Substitutions in a minibinder against Drosophila C3G

The target was Guanine nucleotide-releasing factor 2 (C3G) from Drosophila melanogaster.

Target sequence: KSLEIAEQMTLLDAELFTKIEIPEVLLFAKDQCEEKSPNLNKFTEHFNKMSYWARSKILRLQDAKEREKHVNKFIKIMKHLRKMNNYNSYLALLSALDSGPIRRLEWQKGITEEVRSFCALIDSSSSFRAYRQALAETNPPCIPYIGLILQDLTFVHVGNQDYLSKGVINFSKRWQQYNIIDNMKRFKKCAYPFRRNERIIRFFDNFKDFMGEEEMWQISEKIKPR

Starting minibinder: SEAEFAKVILKYLLFIAKLIIRYAREKAEKGDLESAIEILEMAIEHAKVALEIAEKALEELGDPEAKELIREAEELIKEAEKLIEELKREKEK

All structures and binding outcomes here were computed predictions, not measurements.

Candidate 1 introduced p.Ala6Asn and p.Ile9Asp into the starting design, which served as the template. For predicted binding, the pair was strongly detrimental. Binder Ala6 had rested against target Phe171, and Ile9 against target Phe171, Arg174, Trp175 and Tyr178. The variant could not be placed reliably. Burying polar groups in this largely aromatic patch was probably costly, although neither substitution was tested alone.

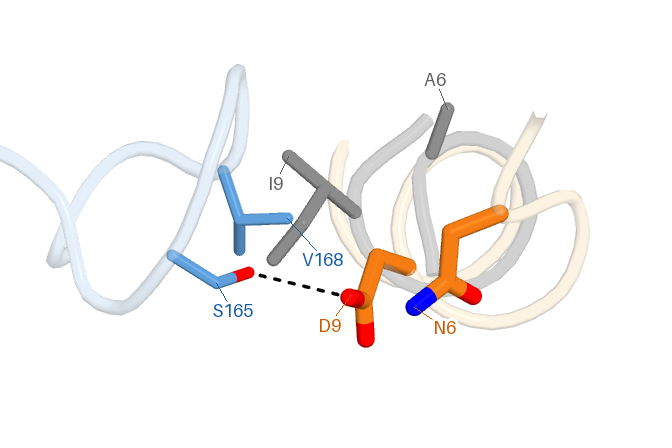
Close-up of p.Ile9Asp and p.Ala6Asn with the old binder overlaid on the new pose, showing old side chains in gray, new ones in orange, and target Ser165 and Val168 in blue. In every panel, a dashed line is a polar contact in that particular model; the text follows the consensus of the predictions, so the two can differ.

Candidate 2, p.Leu13Phe, was computed to be highly unfavorable. Binder Leu13 had lain against target Arg174, and with phenylalanine no dependable binding mode emerged. The rigid ring may have been too bulky for that space.

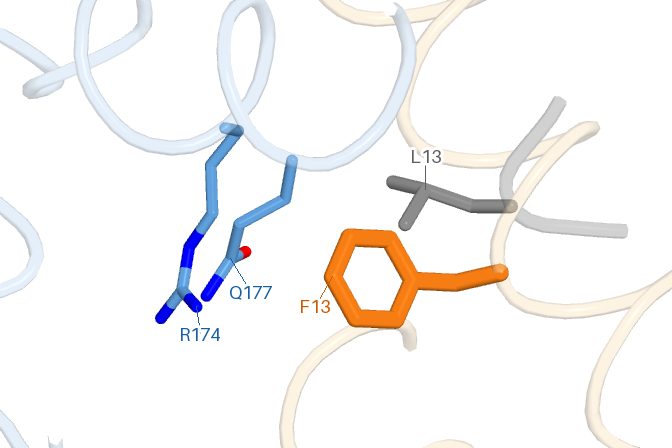
Close-up of p.Leu13Phe with target Arg174 and Gln177.

Candidate 3 carried p.Tyr12Leu, which was very harmful to modeled binding. Binder Tyr12 had contacted target Gln177, Tyr178 and Ile181 and hydrogen-bonded to Gln177. Leucine removed both the ring and the hydroxyl, and the resulting complex was too uncertain to show which loss mattered.

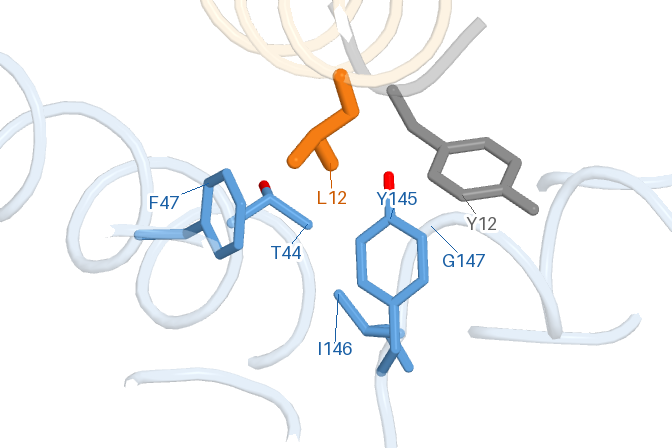
Close-up of p.Tyr12Leu, the old binder overlaid on the new pose, with target Thr44, Phe47, Tyr145, Ile146 and Gly147.

Candidate 4 was p.Leu13Met. Its predicted affinity came out far behind the template's. No trustworthy pose showed what became of the contact with target Arg174. Since flexible methionine fared as poorly as phenylalanine, the site seemed to need leucine's compact, branched shape as well as its hydrophobicity.

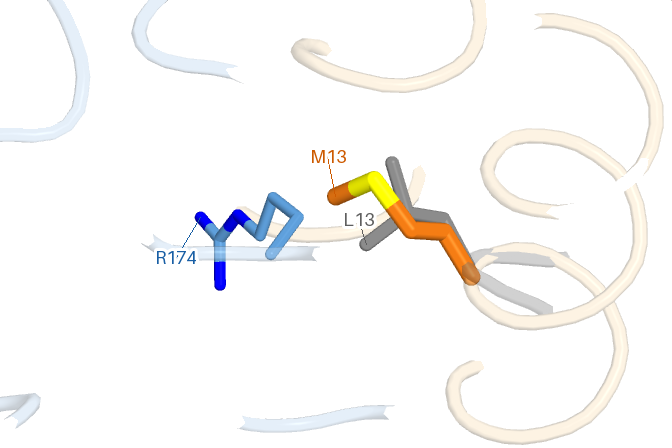
Close-up of p.Leu13Met with target Arg174.

When p.Tyr12Phe went into the binder in candidate 5, predicted affinity rose. Binder Phe12 gave up the hydrogen bond to target Gln177 but stayed against Gln177, Tyr178 and Ile181. Read alongside the leucine result, this suggested that the ring supplied the useful packing, while the hydroxyl may not have repaid the cost of shedding its water. This candidate became the template.

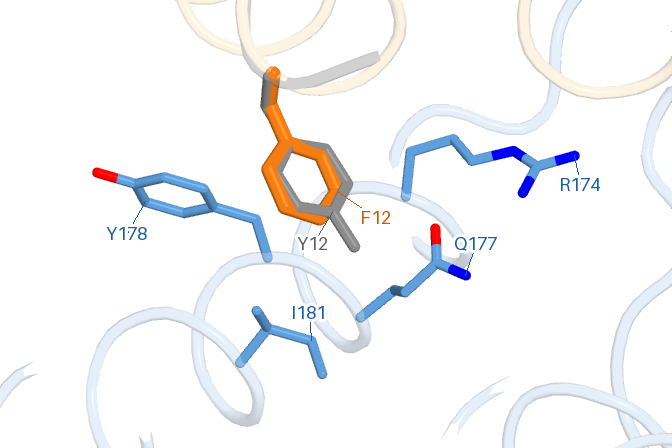
Close-up of p.Tyr12Phe with target Arg174, Gln177, Tyr178 and Ile181.

Candidate 6 combined p.Val8Tyr and p.Val49Met. In terms of predicted binding, it was a large step backward. Binder Val8 had touched target Tyr178; tyrosine added a hydrogen bond to it and reached target Trp175. Binder Val49 had touched target Ile169; methionine also spread over target Asp162, Tyr163 and Arg174. However, binder Phe12, Leu19 and Tyr23 lost contact with target Gln177, Pro23 and Leu27, respectively. One or both larger side chains may have shifted the binder, trading established packing for local gains.

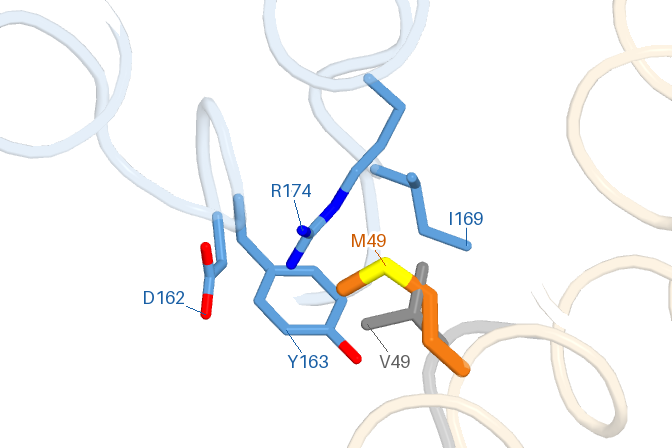
Close-up of p.Val49Met with target Asp162, Tyr163, Ile169 and Arg174.

Candidate 7 paired p.Val8Leu with p.Val49Ile, a combination predicted to be beneficial for binding. Binder Leu8 kept target Tyr178 and reached Trp175, while binder Ile49 kept target Ile169 and reached Asp162. Binder Leu13 also regained contact with target Arg174. Modest aliphatic growth apparently filled space without unseating the helices. Both substitutions entered the template.

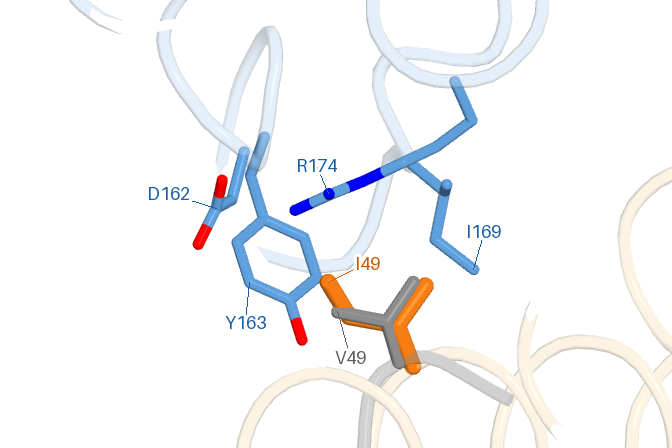
Close-up of p.Val49Ile with target Asp162, Tyr163, Ile169 and Arg174.

Candidate 8 carried p.Phe12Met, p.Ile20Met and p.Tyr23Trp, and the prediction was strongly unfavorable. Binder Phe12 had sat against target Gln177, Tyr178 and Ile181, and binder Ile20 against target Pro23. Binder Tyr23 had covered target Glu21, Pro23, Glu24 and Leu27, hydrogen-bonding to Glu24 and the Lys36 backbone. The variant had no credible placement. Losing the ring at position 12 was a plausible cause, as in candidate 3, but the other substitutions could have contributed.

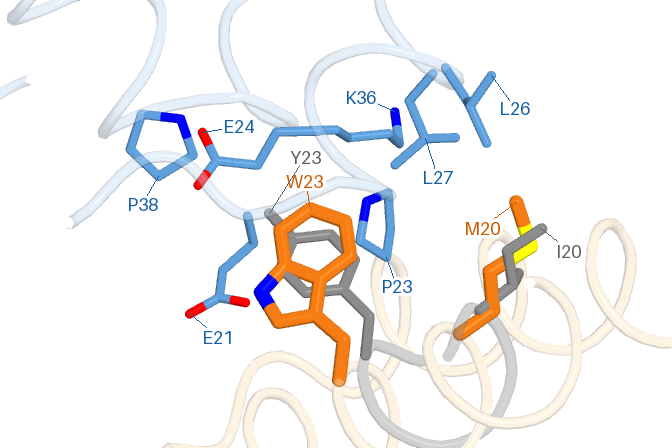
Close-up of p.Tyr23Trp and p.Ile20Met with target Glu21, Pro23, Glu24, Leu27 and Lys36 among the residues drawn.

Candidate 9 introduced p.Leu13Asp, p.Glu38Tyr and p.Glu52Ile. For modeled binding, the set was very harmful. Binder Asp13 replaced packing against target Arg174 with a salt bridge. Binder Glu38 had paired with target Lys36 while lying near the like-charged Asp31; tyrosine hydrogen-bonded to Asp31 and contacted target Leu27, Lys30 and Lys36. Binder Ile52 lost glutamate's hydrogen bond to target Tyr163 but reached Ile169. Elsewhere, binder Phe12 and Phe15 parted from target Gln177 and Lys185, and binder Tyr23 lost its hydrogen bond to target Glu24. Given the earlier sensitivity of Leu13, partly burying a charge there was a reasonable suspect, though it was not isolated.

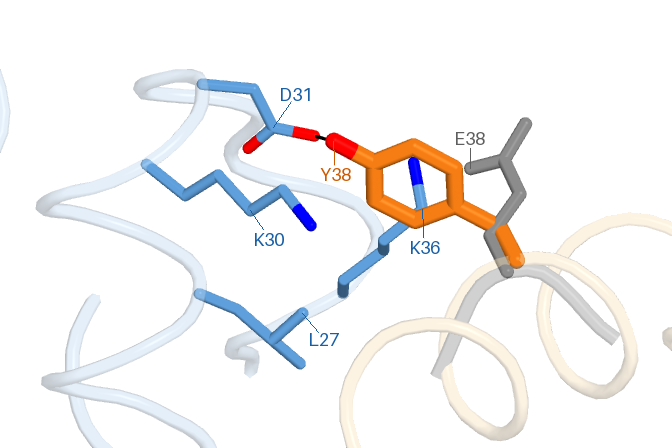
Close-up of p.Glu38Tyr with target Leu27, Lys30, Asp31 and Lys36.

Candidate 10 was p.Ile53Arg. Set against the template, its expected affinity came out far behind. Binder Ile53 had nestled against target Ile169 and Phe171, and the arginine variant found no convincing pose. A long, charged side chain was probably a poor match for that nonpolar surface.

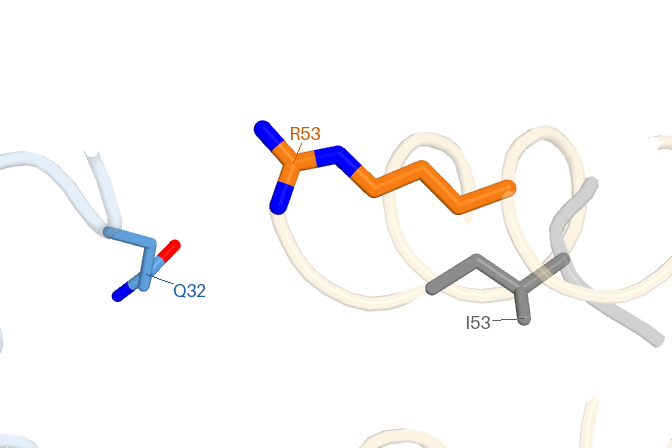
Close-up of p.Ile53Arg, the old binder overlaid on the new pose, with target Gln32.

When candidate 11 put p.Phe15Glu, p.Ile20Leu and p.Met42Phe into the binder, computed affinity rose. Binder Phe15 had leaned on target Lys185, whereas glutamate formed a salt bridge with it. Binder Leu20 preserved the contact with target Pro23. Binder Phe42 kept methionine's contacts with target Leu26 and Leu27 and added Lys30. Charge pairing and broader packing plausibly outweighed the losses, which included the hydrogen bond from binder Tyr23 to target Glu24 and a salt bridge from binder Glu45 to target Lys30. All three substitutions passed into the template.

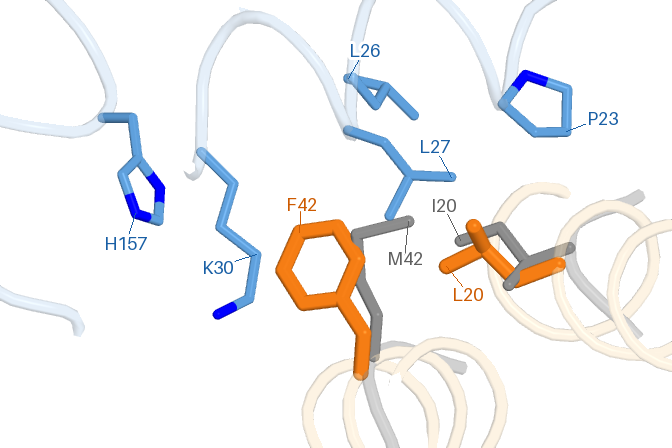
Close-up of p.Met42Phe and p.Ile20Leu with target Pro23, Leu26, Leu27, Lys30 and His157.

Candidate 12, with p.Phe42Tyr and p.Glu52Tyr, was neither a clear gain nor a clear loss in predicted binding. Binder Tyr42 held target Leu27 and Lys30 but lost Leu26. Binder Tyr52 stayed against target Tyr163, reached Gly167 and Ile169, and hydrogen-bonded to the Gly167 backbone instead of Tyr163. These exchanges may have roughly canceled, and the template was unchanged.

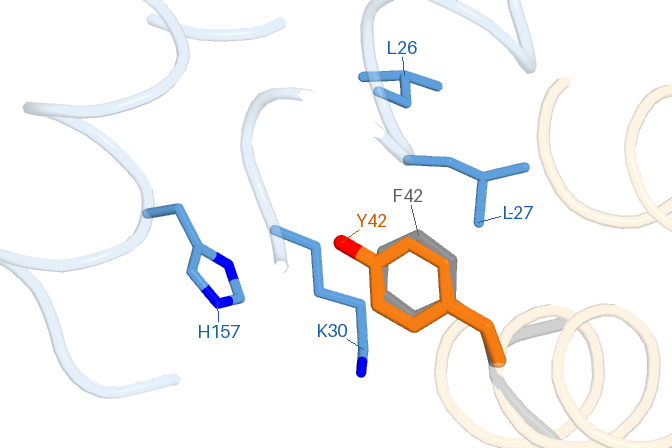
Close-up of p.Phe42Tyr with target Leu26, Leu27, Lys30 and His157.

Candidate 13 combined p.Glu15Phe and p.Ile49Lys. For binding to the target, the pair was predicted to be strongly detrimental. Binder Phe15 gave up the salt bridge and only grazed target Lys185. Binder Lys49 formed a salt bridge with target Asp162, but left Ile169 and brought its positive charge near Arg174. Binder Leu8, Leu19 and Tyr23 also lost some packing. The new ion pair apparently could not offset the repulsion and lost contacts.

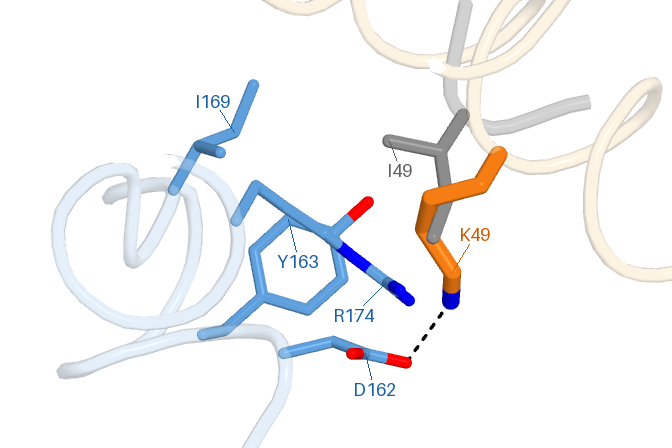
Close-up of p.Ile49Lys with target Asp162, Tyr163, Ile169 and Arg174.

Candidate 14 carried p.Ile49Tyr and p.Glu52Tyr, and the modeled effect was unfavorable. Binder Tyr49 hydrogen-bonded to the backbone of target Asp162 and reached Tyr163 and Arg174, but lost Ile169. Binder Tyr52 lay against target Tyr163 and Ile169 without glutamate's hydrogen bond, and binder Lys27 lost its contacts with target Glu35 and Lys36. Because Tyr52 had been tolerated in candidate 12, albeit with a different partner, the ring at position 49 seemed the likelier cause.

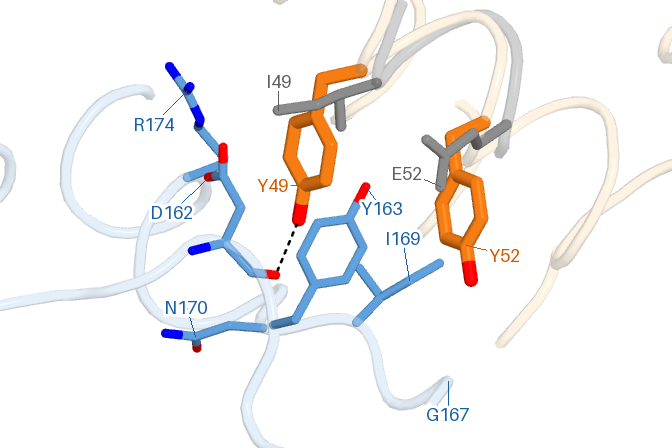
Close-up of p.Ile49Tyr and p.Glu52Tyr with target Asp162, Tyr163, Gly167, Ile169, Asn170 and Arg174.

The best design overall was candidate 11, carrying p.Val8Leu, p.Tyr12Phe, p.Phe15Glu, p.Ile20Leu, p.Met42Phe and p.Val49Ile. It was predicted to bind far better than the start, and its interface was modeled with confidence.

Final sequence: SEAEFAKLILKFLLEIAKLLIRYAREKAEKGDLESAIEILEFAIEHAKIALEIAEKALEELGDPEAKELIREAEELIKEAEKLIEELKREKEK

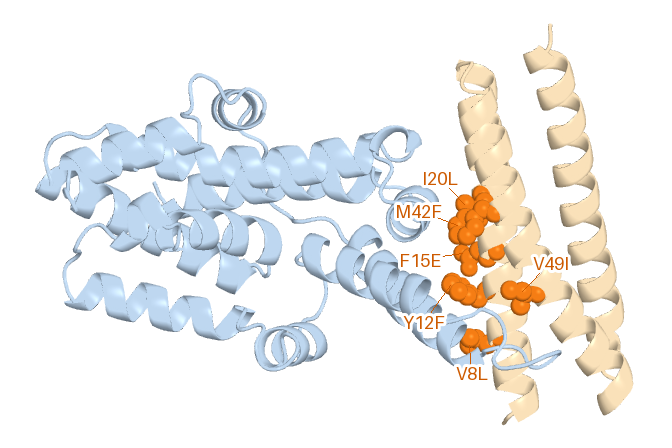
The whole final complex, with the target in pale blue, the binder in pale orange and side chains that differ from the start as orange spheres.

On the binder's first helix, the predictions favored a nonpolar face of Phe5, Ala6, Leu8 and Ile9 over target Phe171, Trp175 and Tyr178. The clearest preferences, from single substitutions, were phenylalanine at binder position 12, against target Gln177, Tyr178 and Ile181, and leucine at 13, against target Arg174. Farther along, the favored design paired binder Glu15 with target Lys185 and laid binder Ile16, Leu19, Leu20 and Tyr23 over the target surface around Pro23, Leu26 and Leu27.

On the second helix, the predictions favored binder Phe42 against target Leu26, Leu27 and Lys30, and branched aliphatic residues at binder positions 49 and 53 against target Ile169. Support for positions 8, 15, 20, 42 and 49 came only from combined substitutions. Designs fared worse with charge at binder positions 9, 13, 49 or 53, without a ring at 12, or with long or bulky residues at 49. Added hydrogen bonds and salt bridges did not by themselves ensure better predicted binding, particularly when existing packing was lost.